Student: The starting design is a nanobody against a putative thioesterase domain-containing protein from Oceanospirillales.

The target sequence is: MNHQQTAELFQGWLKDQIPLISHMGLGEPVYDGRSLVLTAALAPNVNDKGTGFGGSLATLATLCGWAIVTLYLREQGRDCDVMIRDSQLKYLAPVSDDFSAITVLPEQAELDSFMSYMETKGRGRLHLKVEIRQGDTLAMTLDGAYVAVDRG

The nanobody starts as: QVQLVESGGGLVQAGGSLRLSCAASGATSSLFLTTWFRQAPGKEREFVAAVLWSSGTTTYLPSVKGRFTISRDNAKNTVYLQMSSLKPEDTAVYYCGGLDRYQFLLGDDYPYWGQGTQVTVSS

Folding the sequences together gives this model.
Amino acid sequence: MNHQQTAELFQGWLKDQIPLISHMGLGEPVYDGRSLVLTAALAPNVNDKGTGFGGSLATLATLCGWAIVTLYLREQGRDCDVMIRDSQLKYLAPVSDDFSAITVLPEQAELDSFMSYMETKGRGRLHLKVEIRQGDTLAMTLDGAYVAVDRG
Amino acid sequence: QVQLVESGGGLVQAGGSLRLSCAASGATSSLFLTTWFRQAPGKEREFVAAVLWSSGTTTYLPSVKGRFTISRDNAKNTVYLQMSSLKPEDTAVYYCGGLDRYQFLLGDDYPYWGQGTQVTVSS
């Protein structure tokens, strides 16, 4: 399977494993092995003002970072528990339509270091930046520290 | 353990249609993903289509998209591959593979396989 096919099945898997995800109106993911885009419909994620609920934006952003680390490790042949240890959110603008979470894997040198720790210690940490966007408008950033631990 | 048995293969003329079945038995409640693969003589096994049992989410090999449809029937523990507009290059032994949800995270290593069903498309 190519990256896009894997991401489609992975998103289906997420809906089975995390019931909340099935309620967020997710659209088709985009994944090319280095970048991941998750999309959510506005309607199920509205606040009392008719804009995007900040909790939903945070959830999608956290999920996006978690997902790209999990997909990367799967492609490296590793079965890991992945979790966010620390995150910092900055809310920059409201969303008034469907929105996306976008993240990109770090440069190869950082990935090589991460994988070296995974191979030698059975755990690693990867820092990611995730953006929430409505079109070209940046609505939110998440700076997250993700931890991966080999299942042993 | 899960057992998978394919059926529905045969000889068909180009442009024709076939429906393959992959019947699951045993501990089938653990099945999460079922995938059709094919292997032509002298070639590596090739992914064709996959379906999730719970949601029905599907994905396809680009060269078969629009011609093949994968589906599942949870009541019969069976996955189908409806093949239409068949071409000679679709000639292969077709296999179904099965995964549980934990094995999906381990990549494409399938613990459960059927024995295969031959599809031959004549020009």
């Amino acid at each position: 399977m190519n990256h896009q096919q894997t991401a489609e099945l992975f998103q289906g898997w997420l809906k089975d494993q995390i019931p909340l995800i099935s309620h967020m109106g997710l659209g088709e993911p985009v994944y090319d092995g280095r970048s991941l885009v998750l999309t959510a419909a506005l309607a199920p994620n509205v606040n009392d003002k008719g804009t995007g609920f900040g909790g939903s934006l945070a959830t999608l952003a956290t999920l996006c970072g978690w997902a790209i680390v999990t997909l990367y490790l799967r492609e490296q042949g590793r079965d890991c528990d992945v979790m966010i240890r620390d995150s910092q959110l900055k809310y920059l603008a409201p969303v008034s339509d469907d929105f996306s979470a976008i993240t990109v894997l770090p440069e190869q040198a950082e990935l090589d270091s991460f994988m070296s720790y995974m191979e030698t210690k059975g755990r690693g940490r990867l820092h990611l930046k995730v953006e929430i966007r409505q079109g070209d408008t940046l609505a939110m950033t998440l700076d997250g520290a993700y931890v991966a631990v080999d299942r042993g | 353990q899960v057992q998978l048995v394919e059926s529905g293969g045969g000889l068909v003329q180009a442009g024709g249609s076939l429906r393959l079945s992959c019947a699951a038995s045993g501990a089938t409640s653990s099945l999460f993903l079922t995938t059709w693969f094919r292997q032509a003589p002298g070639k590596e096994r090739e992914f064709v289509a996959a379906v999730l049992w719970s949601s029905g989410t599907t994905t396809y090999l680009p060269s078969v998209k629009g011609r093949f449809t994968i589906s599942r029937d949870n009541a019969k523990n069976t996955v189908y591959l409806q093949m239409s507009s068949l071409k000679p290059e679709d000639t292969a032994v077709y296999y179904c593979g099965g995964l549980d949800r934990y094995q999906f995270l381990l990549g494409d290593d399938y613990p459960y396989w059927g024995q295969g069903t031959q599809v031959t498309v004549s020009s």

How does it sit on the target?

Tutor: Every structure and outcome here is computed; none of these binders has been made or tested. Numbering runs sequentially along each chain, with no antibody scheme.

The nanobody lies mainly against the target's N-terminal helix. Binder L33, A50, L52, T59 and F104 gather around target L9, while binder F32, F104 and L105 meet target W13. From the framework, F47 and the backbone of Y60 reach target Q5. Binder S54 and T59 hydrogen-bond to target D16 and E8 respectively, and binder D108 forms a salt bridge with target R74. Each round makes replacements in the best binder so far, the parent.

Student: The first round is T59Y in CDR2. Besides bonding to target E8, the threonine rests against Q5 and L9. Does the replacement bring stronger predicted binding than the parent's?

Tutor: No, predicted binding weakens, and the parent stays. The variant cannot be placed reliably, so its contacts are unknown. A tyrosine ring may be too large here, and its hydroxyl would lie much farther from the backbone than the one that reaches target E8.

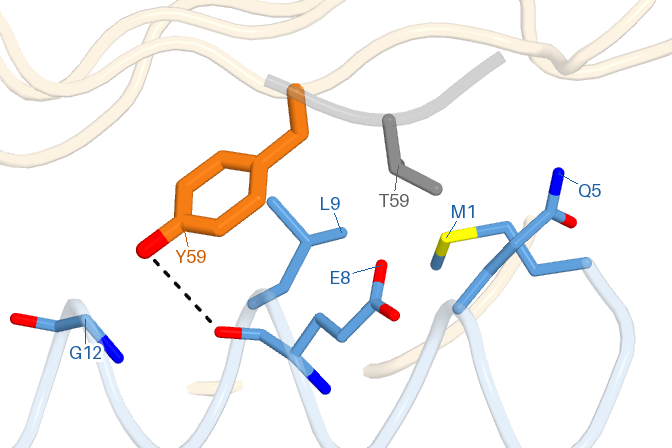
T59Y, with the old side chain in gray, the new one in orange, and target M1, Q5, E8, L9 and G12 in blue. Dashes in these pictures mark polar contacts in a single prediction; a bond that most other predictions lack is treated as absent in the text.

Student: In CDR2, S54 bonds to target D16, and in CDR3, G107 just brushes target R74. Any binding benefit from S54N+G107K?

Tutor: No predicted benefit and no harm, so the pair is not kept. Binder N54 lies against target D16 without the hydrogen bond, and K107 finds no lasting partner. That bond seems dispensable, although the two replacements could be offsetting each other.

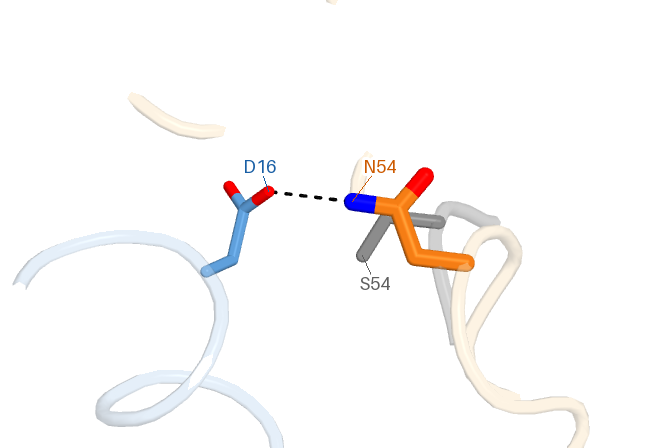
S54N beside target D16.

Student: R101 in CDR3 only grazes target W13 and Q17. True or false: with R101Y, the nanobody no longer binds as well as the parent.

Tutor: True, it is predicted to bind less well, and the replacement is dropped. No dependable pose emerges, and the arginine's faint contacts do not explain the loss.

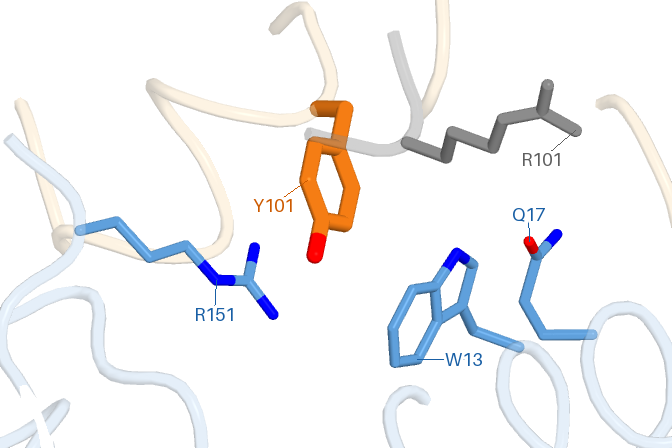
R101Y near target W13, Q17 and R151.

Student: L105, also in CDR3, leans on target W13. Does L105S strengthen binding?

Tutor: No, computed binding weakens, so leucine stays. The variant's position on the target is uncertain. Small, polar serine probably cannot cover the tryptophan ring as leucine does.

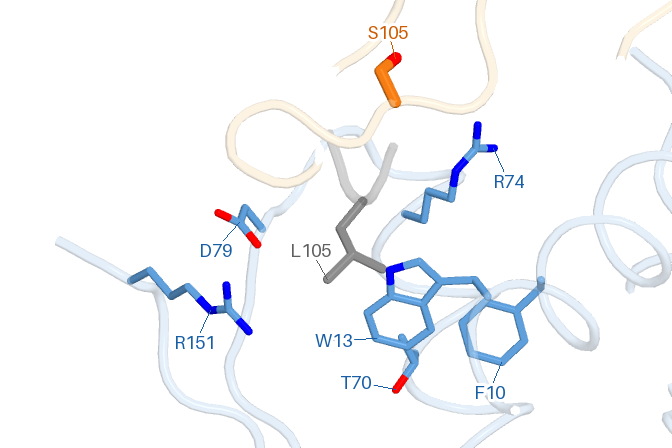
L105S, laid onto the earlier design's pose, with target F10, W13, R74 and D79.

Student: Back to binder S54 and its hydrogen bond with target D16. Any benefit from S54A alone?

Tutor: Neither benefit nor harm is predicted, and the parent is unchanged. Alanine still touches target D16 but has no hydroxyl to offer. This is cleaner evidence that the bond adds little, perhaps because water satisfies both partners about as well.

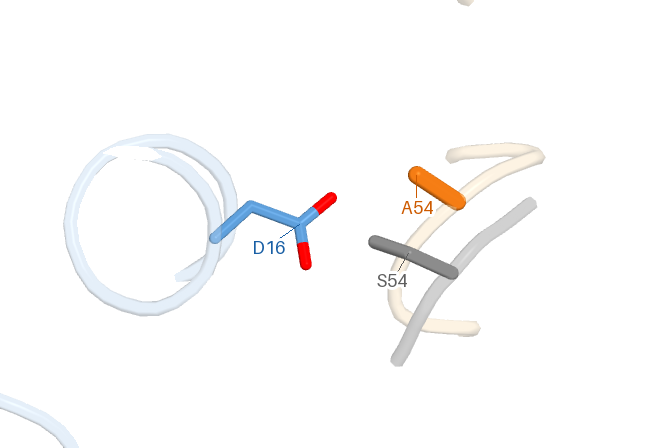
S54A beside target D16.

Student: F104 in CDR3 nestles among target L9, F10 and W13, with a backbone hydrogen bond to R74. True or false: F104Y leaves the nanobody binding less well than the parent.

Tutor: True, modelled binding is weaker, and phenylalanine remains. There is no trustworthy pose to inspect. Tyrosine adds only a hydroxyl, so a likely cost is crowding or burying that polar group among hydrophobic side chains.

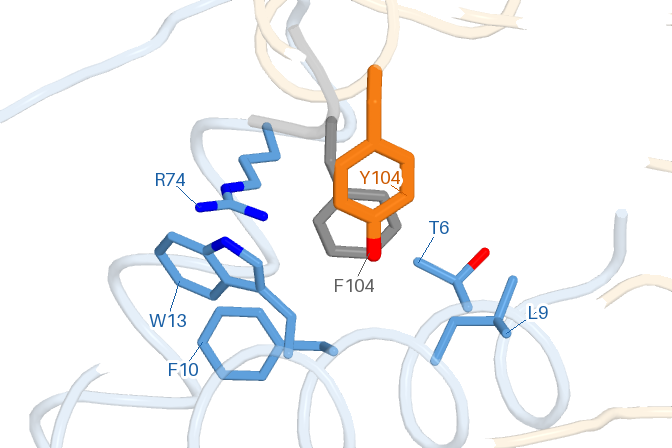
F104Y among target T6, L9, F10, W13 and R74.

Student: T59L+L105Q changes both the threonine that meets target Q5, E8 and L9 and the leucine on target W13. Does the pair give stronger binding?

Tutor: No, binding is expected to weaken, and neither is carried forward. The complex has no clear arrangement. Leucine cannot make threonine's hydrogen bond, and glutamine brings a polar amide to a hydrophobic contact. Either or both could be responsible.

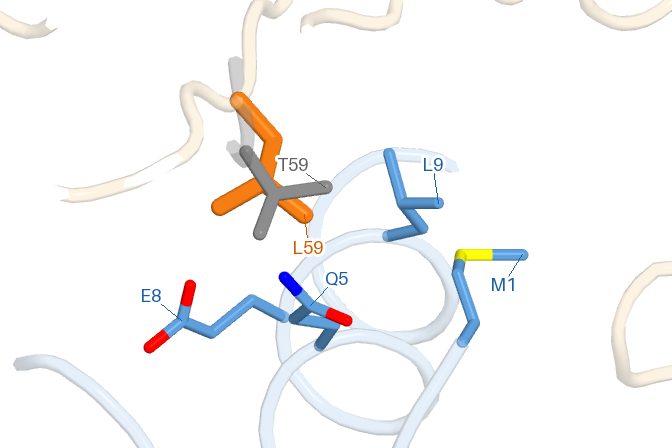
T59L with target M1, Q5, E8 and L9.

Student: Histidine can form hydrogen bonds, as binder T59 does with target E8. Any benefit from T59H?

Tutor: None. It is a predicted liability, so threonine stays. Again the variant has no settled placement. Together with tyrosine, this suggests that being able to donate a bond is insufficient: the side chain probably also has to be compact enough to fit against the helix.

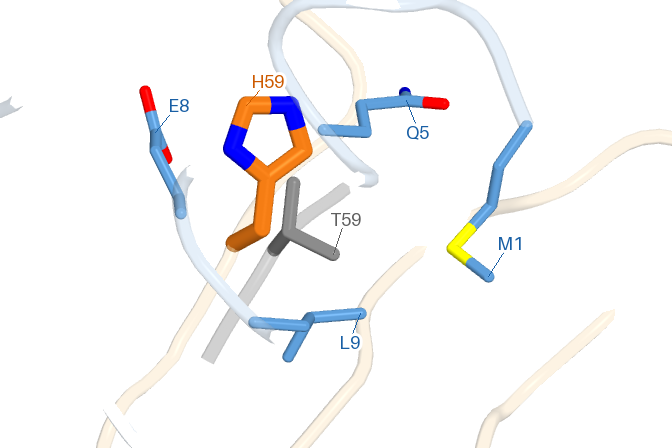
T59H with target M1, Q5, E8 and L9.

Student: L33 in CDR1 sits against target L9. True or false: with L33W, binding falls short of the parent's.

Tutor: True, by prediction, and the parent stands. The new contacts cannot be read with any assurance. Several binder side chains already surround target L9, so there may be no room for tryptophan's double ring.

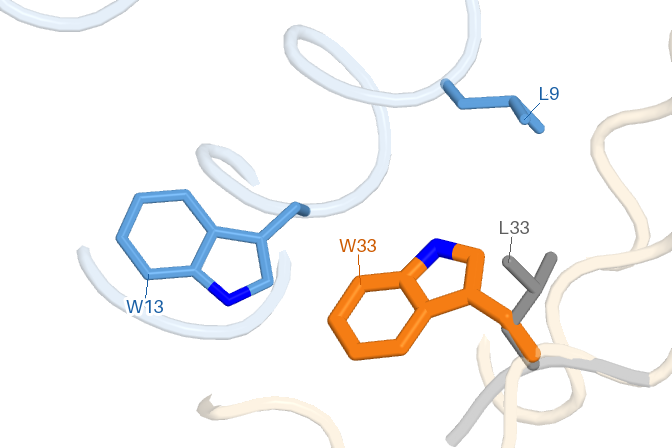
L33W, laid onto the earlier design's pose, with target L9 and W13.

Student: T58 in CDR2 has only a glancing contact with target E8. Does T58A bring stronger binding?

Tutor: Yes, stronger binding is predicted, and this becomes the parent. Alanine itself makes no consistent contact with the target. Elsewhere, binder T59 now presses against target E8, binder K65 forms a salt bridge with target E28, and binder F104 reaches target M1, while binder A50 leaves target L9. The benefit looks indirect, possibly from a small change in how the nanobody is seated.

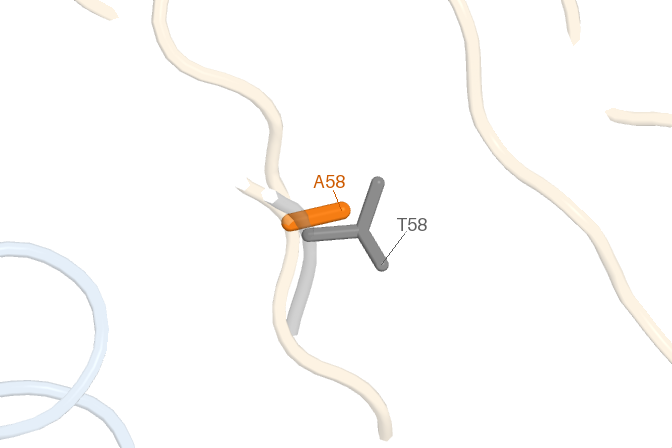
T58A, with no target residue close enough to be drawn.

Student: In this parent, binder L105 lies against target W13 and D79. Any benefit from L105R?

Tutor: None. It is a severe predicted liability and is discarded. Arginine might seem a good partner for target D79, but no reliable pose supports that pairing. Target R74 and R151 are also nearby, so repulsion may compound the loss of leucine's hydrophobic contact.

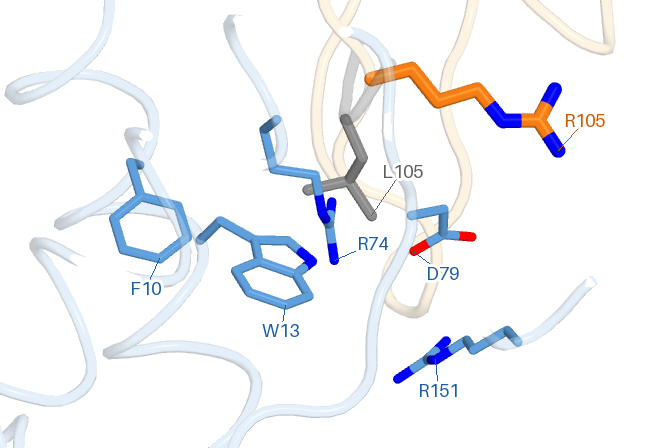
L105R with target F10, W13, R74, D79 and R151.

Student: Binder R101 now rests on target W13, close to the like charge of target R151. True or false: with R101K, the nanobody no longer binds as well as the parent.

Tutor: False; it is predicted to bind better, and R101K joins T58A in the parent. Lysine has no persistent target contact, and binder S54 loses its bond to target D16. Easing the repulsion from target R151 may help, but tyrosine removes the charge altogether and fares worse in the earlier parent. Perhaps the loop prefers a flexible, charged residue that can stay clear of the target.

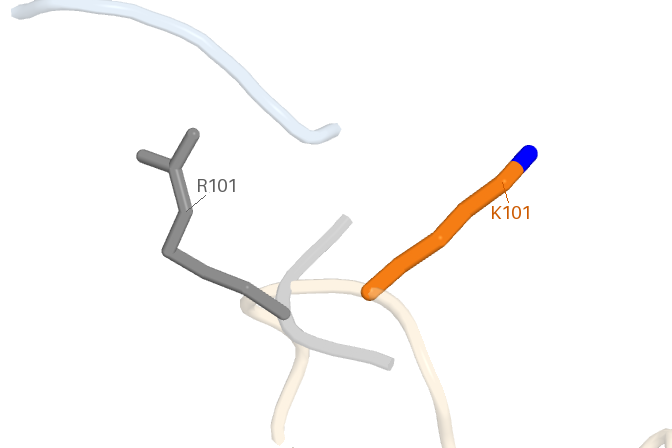
R101K, with the old binder laid onto the new pose and no target residue near enough to be drawn.

Student: In CDR2, S54 now skims target W13, D16 and Q17, while S55 sits against D16. Does S54D+S55W improve binding?

Tutor: No, predicted binding weakens sharply, so both serines stay. The variant finds no convincing position. Aspartate may be repelled by target D16, and tryptophan may crowd the same spot, but this round cannot separate the two effects.

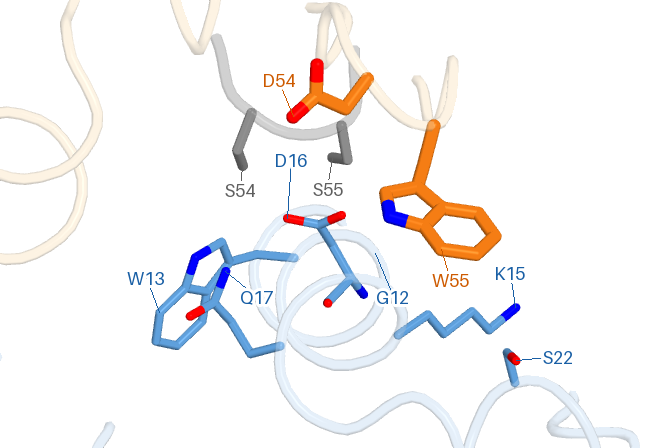
S54D+S55W with target G12, W13, K15, D16 and Q17.

Student: In CDR3, Y102 touches target R74 and R151 and has a backbone hydrogen bond to R74. Binder L105, in the current parent, only brushes target M1 and G77. Any benefit from Y102F+L105I?

Tutor: Yes, a large predicted benefit, and both enter the parent. Binder F102 keeps the backbone bond and lies against target F10, W13 and R74. Binder I105 merely grazes target M1, while binder F104 gains contact with target L71. Losing the hydroxyl may let the ring settle into hydrophobic surroundings, and isoleucine's branching near the backbone may shape the loop. Neither replacement appears alone, so the credit belongs to the pair.

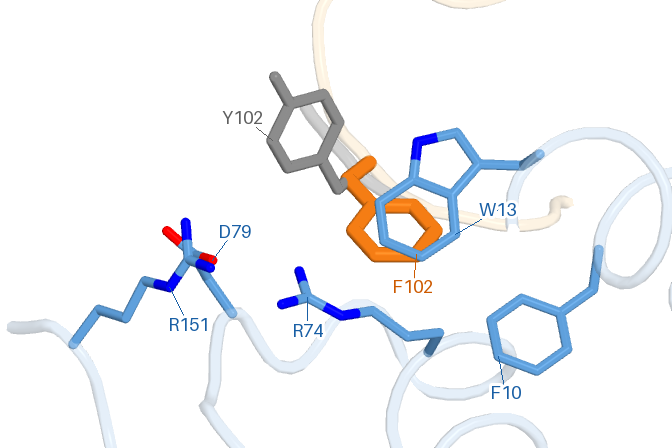
Y102F with target F10, W13, R74, D79 and R151.

Student: Binder I105 hardly meets target M1, but its neighbour L106 bonds to M1 backbone to backbone and touches target N2 and E75. True or false: I105V+L106F binds less well than the parent.

Tutor: True, far less well in the prediction, and the pair is dropped. Binder V105 still grazes target M1, and F106 spreads over target M1, N2, H3 and E75, but the backbone bond is gone. Binder F104 loses its packing against target L71 and R74, and binder S55 leaves target D16. The pair may shift CDR3, gaining contact at the edge at the expense of the centre.

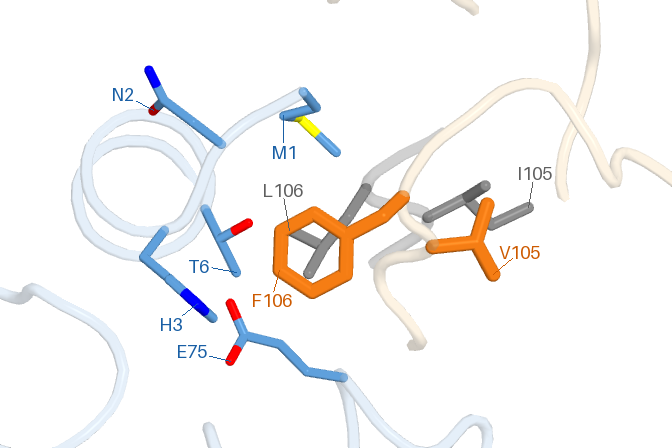
I105V+L106F with target M1, N2, H3, T6 and E75.

Student: Binder F102 has its contacts with target F10, W13 and R74, including the backbone bond. Does F102V bring stronger binding?

Tutor: No; predicted binding about matches the parent's, and phenylalanine is retained. Valine touches target R74 and D79, without the aromatic contacts or the backbone bond. The ring therefore seems unnecessary, which cautions against attributing the earlier gain to its packing alone.

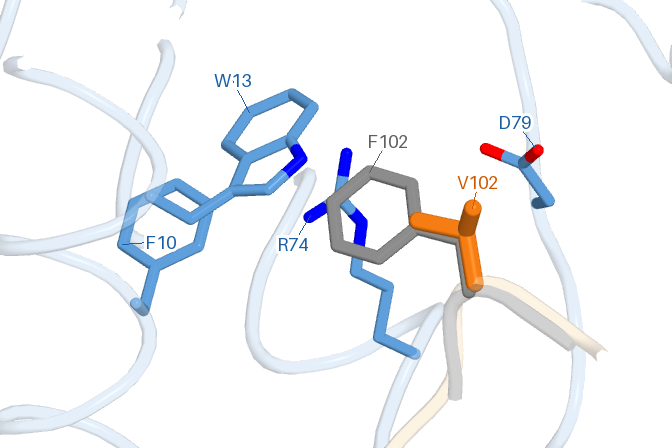
F102V with target F10, W13, R74 and D79.

Student: Binder T59 still meets target Q5 and L9 and bonds to E8. Binder F104 contacts target T6, L9, F10, L71 and R74, and its backbone bonds to that of R74. Any benefit from T59P+F104S?

Tutor: None. The pair is a major predicted liability and is not kept. Proline holds on to target Q5 and L9 but loses the bond to E8, and serine has no stable target contact. Binder S55 and Q103 part from target D16 and G77 respectively, and binder L106 loses its bond to target M1. Binder L52 gains contact with target G12, and binder S54 regains its bond to target D16, apparently without compensating. Removing the central ring is a plausible cause, though proline may contribute too.

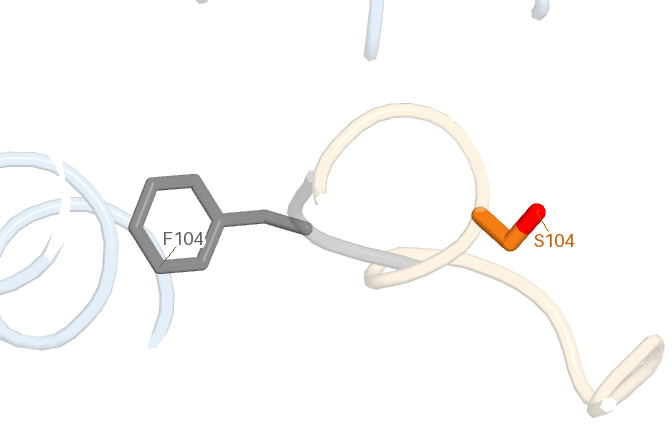
F104S, with the old binder laid onto the new pose and no target residue within drawing distance.

Student: Which design is best overall?

Tutor: The one carrying T58A+R101K+Y102F+L105I. It is predicted to bind far better than the starting design, and its interface is modelled with confidence.

Its sequence is: QVQLVESGGGLVQAGGSLRLSCAASGATSSLFLTTWFRQAPGKEREFVAAVLWSSGTATYLPSVKGRFTISRDNAKNTVYLQMSSLKPEDTAVYYCGGLDKFQFILGDDYPYWGQGTQVTVSS

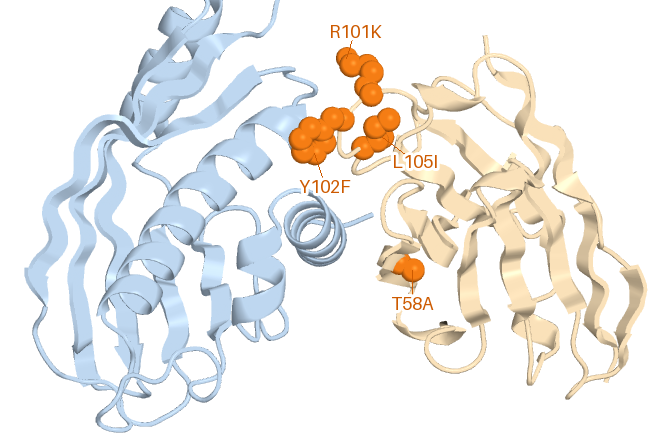
The whole final complex, with the target in pale blue, the binder in pale orange, and side chains that differ from the start as orange spheres.

Student: So what does this target want from a binder?

Tutor: The predictions favor well-fitted hydrophobic cover over target L9, F10 and W13. Binder F104 is central, supported by L33, F32 and L52. Around that core, they favor a compact threonine at binder position 59 bonding to target E8. The best design also has backbone hydrogen bonds from binder Y60, F104 and L106 to target Q5, R74 and M1 respectively.

Binder positions with little direct contact matter as well: the predictions favor alanine at 58, lysine at 101, and isoleucine at 105 introduced together with phenylalanine at 102. Valine serves about equally at 102, as does alanine at 54.

They disfavor rings at binder position 59, tryptophan at 33, tyrosine at 101 or 104, and polar or charged residues at 105. The pairs S54D+S55W, I105V+L106F and T59P+F104S are also ones to avoid, each carrying a large predicted cost.